The binder covered a short helix and its flanking loops on the surface of a thioredoxin from a candidate division WOR-3 bacterium. This patch mixed nonpolar side chains with several acidic ones. The structures and binding effects described here were all inferred by computation, and none was observed experimentally.

Target sequence: MILYLFGNQNCDICKKILEKLRYYKENFNKDIEIIYFDTETPDGMAEACFYDVWDIPQVILMKDGKIIKRWQKTAPTFEELNQLWKS

Starting sequence of the 94-residue minibinder: QLALAFSKLEEMLERASSEEDREIVREVIGEVYSDVTSYFREKFRRVKESGASPEEILKLRKKVREEFHGGLDESVESGEERIRRKLRLRRALN

The target's helix ran from Pro42 to Tyr51, preceded by Thr39, Glu40 and Thr41 and followed by Asp52, Val53 and Trp54. The binder met it with an N-terminal loop and its second and third helices. Each variant was made from the best design so far, called the template, and compared with it.

The first variant combined R65K and F68W in the binder's third helix, and it underperformed in silico. Lys65 preserved the salt bridge that Arg65 had made with target Glu47 and also touched Ala46. Phe68 had rested against the target's Pro42, Met45 and Ala46, whereas Trp68 found no lasting contact. The binder shifted, losing the backbone hydrogen bond from its Leu4 to Glu40 and the packing of its His69 against Pro42. The indole may have been too bulky, although the two changes were not separated.

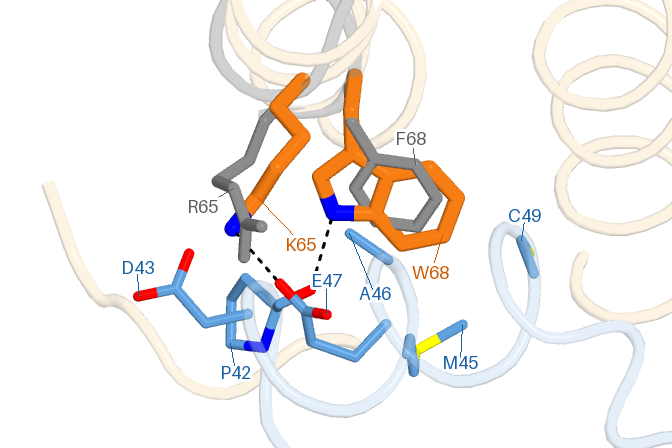
R65K and F68W near target Pro42, Met45, Ala46 and Glu47, with old side chains in gray, new ones in orange and target residues in blue. Only one of the repeated predictions is pictured each time, with dashes for its possible hydrogen bonds; the text follows the consensus of the predictions, so the two can differ.

With R41K, in the second helix, computed binding fell sharply. Arg41 had lain against target Cys49 and Trp54 and hydrogen-bonded to the backbone of Val53. The lysine variant could not be placed reliably, so retaining the positive charge was evidently not enough in this template.

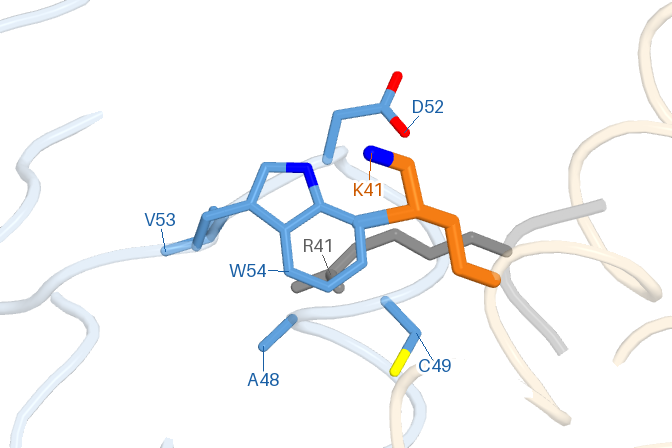
R41K beside target Cys49, Asp52, Val53 and Trp54.

Pairing L4K in the N-terminal loop with Y33F in the second helix made the modelled interaction much weaker. Leu4 had formed a backbone hydrogen bond with target Glu40, and Tyr33 had leaned on Met45. Neither contact obviously required the original side chain, yet no dependable binding position emerged, and the earlier contacts did not explain why.

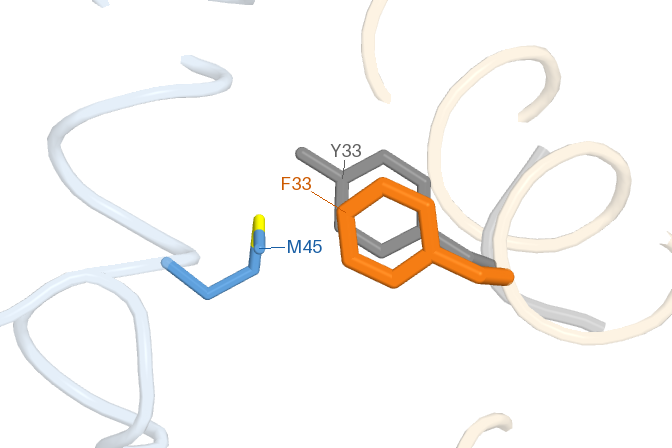
Y33F next to target Met45.

H69Y, in the third helix, outperformed the template in silico. Like the histidine, Tyr69 lay against target Pro42 and hydrogen-bonded to Asp43, so the differences appeared elsewhere. Binder Leu2 reached Thr41, and Arg65 gained a contact with Ala46 and a hydrogen bond to the Asp43 backbone, while Ala3 lost its contact with Glu40 and Leu4 its hydrogen bond there. The longer phenolic side chain may have served both proline and carboxylate while letting the binder settle more favorably. This variant became the template.

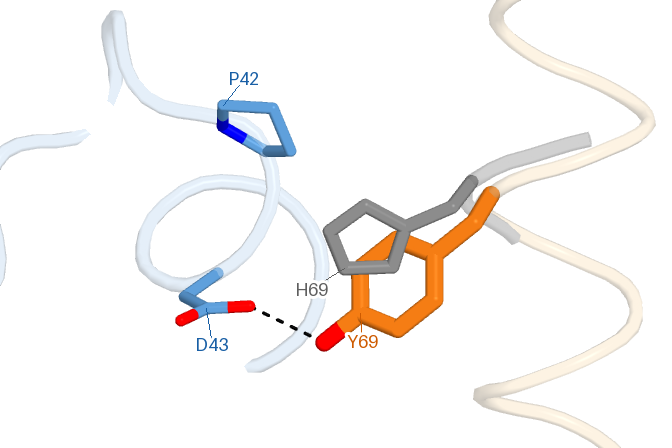
H69Y with target Pro42 and Asp43.

Computed binding dropped steeply with F44L. Phe44, in the binder's second helix, had covered target Cys49 and Phe50, and with leucine the model gave no trustworthy complex. Hydrophobicity alone seemed insufficient here, perhaps because a broad, flat ring was needed to span the two residues.

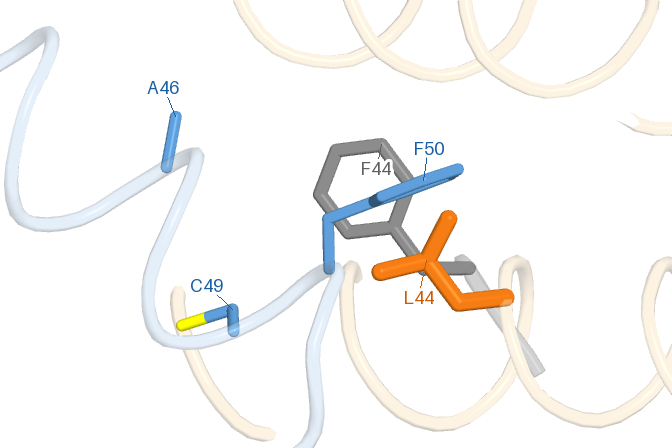
F44L near target Ala46, Cys49 and Phe50.

R61Y underperformed by a wide margin in silico. From the third helix, Arg61 had formed a salt bridge with target Glu47 while lying against Phe50. Tyrosine could in principle meet the aromatic ring but offered no charge to the glutamate, and the variant's placement was left uncertain.

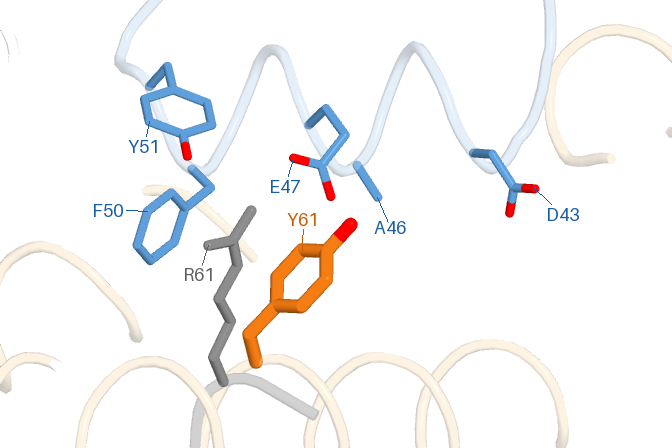
R61Y laid onto the earlier design's pose, with target Glu47, Phe50 and Tyr51.

The modelled interaction also became far weaker with R61K. Lys61 kept both the salt bridge to target Glu47 and the contact with Phe50, but binder Ala5 left Pro42 and Arg65 lost its hydrogen bond to the Asp43 backbone. The local contacts did not account for so large an effect. Together with the tyrosine result, it suggested that the reach and flat guanidinium group of arginine mattered as well as its charge.

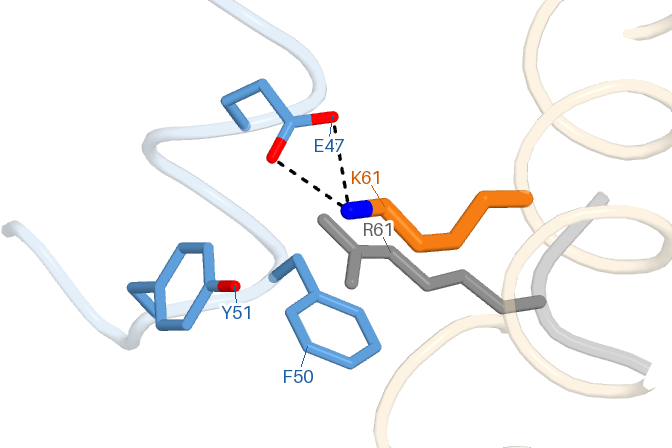
R61K beside target Glu47, Phe50 and Tyr51.

R41N sent computed binding down a long way. The arginine's contacts with the target's Cys49-to-Trp54 stretch gave way to a complex that could not be modelled with confidence. Asparagine can donate hydrogen bonds, but it was probably too short to reach the Val53 backbone.

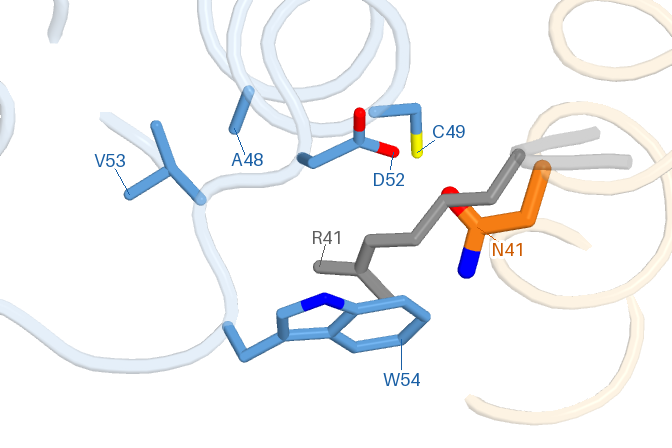
R41N near target Cys49, Val53 and Trp54.

A variant carrying F6Y in the N-terminal loop and L72M in the third helix strongly underperformed in silico. In the template, Phe6 touched target Met45 and Leu72 touched Pro42, but neither replacement held a stable contact. Binder Phe44 gained Ala46, while Ala5 lost a backbone hydrogen bond with Glu40, and Arg65 lost both its hydrogen bond to the Asp43 backbone and its packing against Glu47. Either the added hydroxyl or the more flexible methionine could have unsettled this end of the interface.

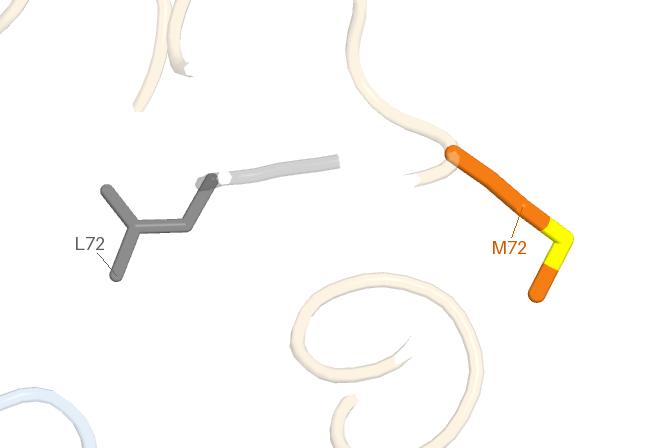
L72M, with the old binder laid onto the new pose and no target residue close enough to be drawn.

When A5L in the loop was combined with R61Q, the modelled interaction weakened greatly. Ala5 had nestled against target Pro42 with its backbone bonded to Glu40, and Arg61 had engaged Glu47 and Phe50. The variant had no reliable position on the target. Losing the salt bridge could have been enough, given the other results at position 61, so the effect of the larger loop residue remained unknown.

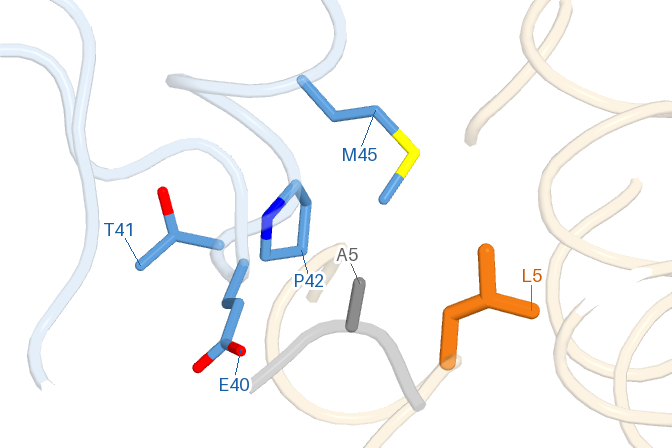
A5L laid onto the earlier design's pose, among target Glu40, Thr41, Pro42 and Met45.

For R41A, computed binding went down markedly. The binder adopted a different arrangement, in which Ala41 touched target Asp43, away from the arginine's partners in the loop after the helix. This suggested that a long side chain at position 41 helped hold the binder in register.

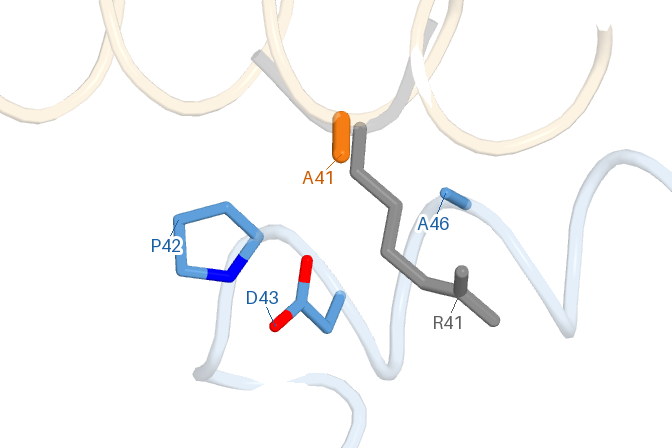
R41A, with the old binder laid onto the new pose, near target Pro42, Asp43 and Ala46.

L72I underperformed the template in silico. Isoleucine still met target Pro42, as leucine had, and binder Phe68 gained a contact with Cys49, but Leu2 lost Thr41. These small rearrangements gave no clear explanation, although a β-branched residue is generally less comfortable in a helix.

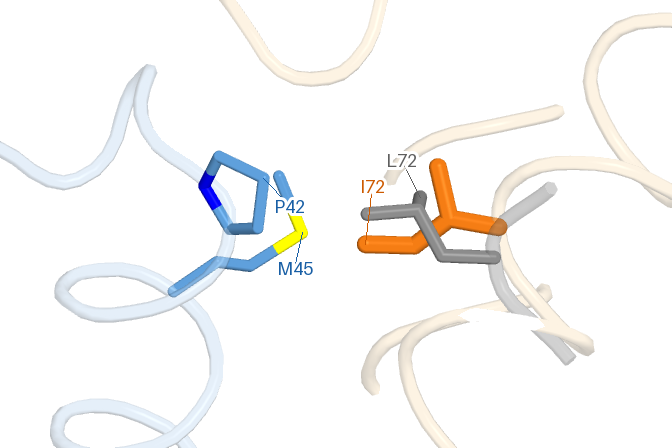
L72I next to target Pro42 and Met45.

The change F6N left the modelled interaction far weaker. Phe6 had supplied a nonpolar surface for target Met45, and with asparagine no credible binding arrangement was found. As the variant containing Tyr6 had also lost ground, a wholly nonpolar side chain appeared to suit this position.

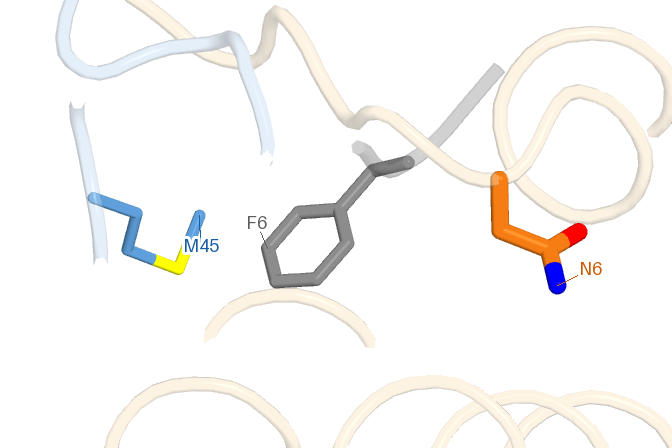
F6N laid onto the earlier design's pose, beside target Met45.

Computed binding went up with F68L. Leu68 retained the phenylalanine's contacts with target Met45 and Ala46 but gave up Pro42. Along the binder's second helix, Tyr33 gained a hydrogen bond to the Thr39 backbone, Phe40 reached Cys49 and Phe44 reached Ala46, while in the third, Arg65 lost its bond to the Asp43 backbone and its packing against Glu47. A smaller side chain may have let the second helix sit closer, a reading consistent with the earlier Trp68 variant. F68L joined H69Y in the template.

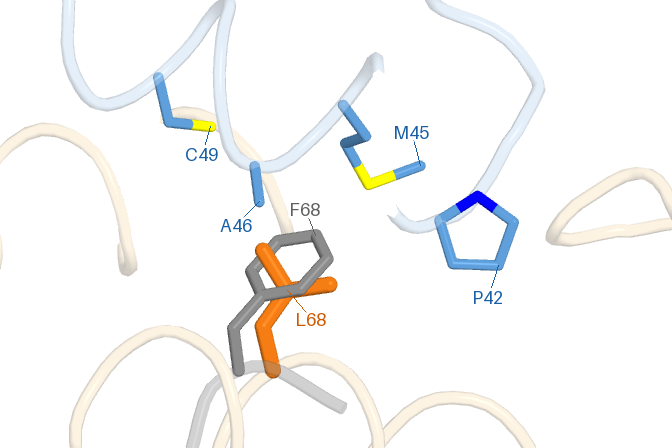
F68L among target Pro42, Met45, Ala46 and Cys49.

L4V made the modelled interaction weaker. Leu4 by then rested against target Glu40, whereas valine kept no consistent contact, and binder Leu2 also parted from Thr41. The shorter side chain probably held the loop less well against the target.

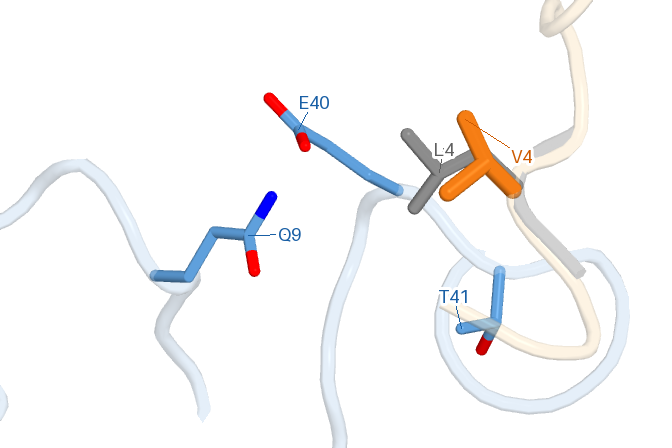
L4V near target Gln9, Glu40 and Thr41.

Together, L2K in the loop and R41K outperformed the template in silico. Lys2 touched target Thr41, as Leu2 had. Lys41 kept the arginine's hydrogen bond to the Val53 backbone and exchanged its contact with Trp54 for Cys49 and Asp52. Binder Phe44 lost Ala46, and Lys48 lost its salt bridge with Asp52. Added positive charge may have suited this acidic surface, but neither change could be credited alone. R41K had been strongly unfavorable in the starting design, so its effect seemed to depend on L2K, on the changes at positions 68 and 69, or on both. The pair was carried forward.

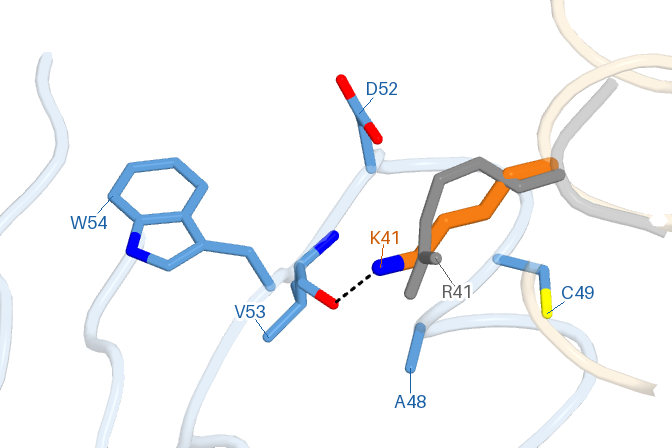
R41K with target Cys49, Asp52, Val53 and Trp54.

With F44H, computed binding declined severely. Phe44 had still bridged target Cys49 and Phe50, and the histidine variant could not be positioned with any certainty. A smaller, polar ring served no better than leucine had, implying a need for both aromatic breadth and nonpolar character.

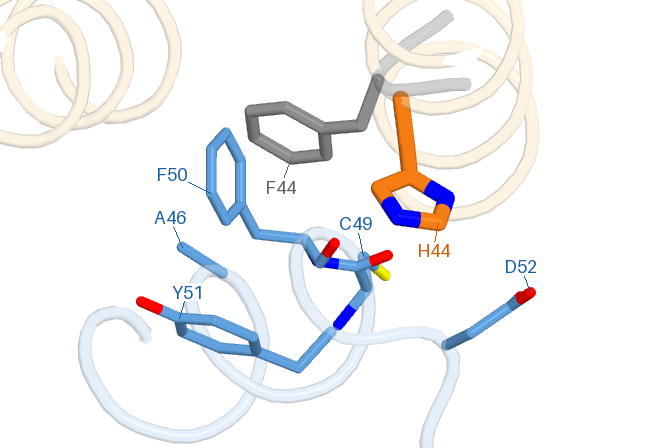
F44H near target Ala46, Cys49, Phe50 and Asp52.

The best design overall carried L2K, R41K, F68L and H69Y. It far outperformed the starting design in silico, and its interface was predicted with confidence.

Final sequence: QKALAFSKLEEMLERASSEEDREIVREVIGEVYSDVTSYFKEKFRRVKESGASPEEILKLRKKVREELYGGLDESVESGEERIRRKLRLRRALN

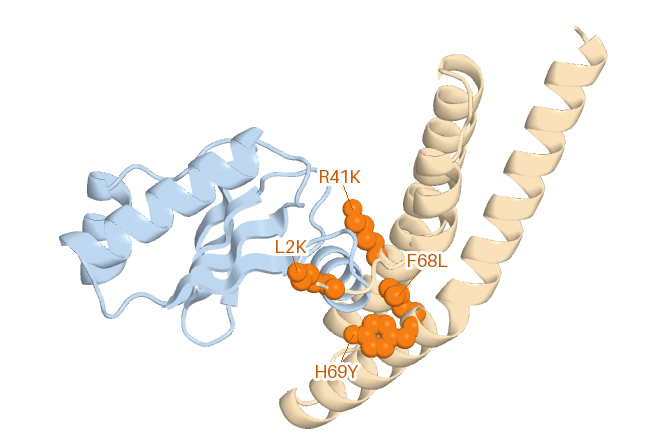
The whole final complex, with the target in pale blue, the binder in pale orange and side chains that differ from the start as orange spheres.

The predictions favored a binder that covered the target's nonpolar Pro42, Met45, Ala46, Cys49 and Phe50 with closely fitted side chains. On the binder, this meant phenylalanine at positions 6 and 44, leucine at 68 and 72, and tyrosine at 69, where it met Pro42 and hydrogen-bonded to Asp43. Target Glu47 was paired with binder Arg61 and Arg65, and no replacement tried at 61 matched arginine. Position 41 favored a long, basic side chain able to reach the target's Val53 backbone, with lysine acceptable only in the later context. At the other edge, binder Leu4, Ala5 and Tyr33 held the target's Thr39-to-Pro42 stretch, although binder Glu10 remained close to the like-charged Glu40, a possible repulsion that went untested. The predictions argued against short residues at 41, smaller or polar ones at 6 and 44, β-branched ones at 4 and 72, and probably added bulk at 68.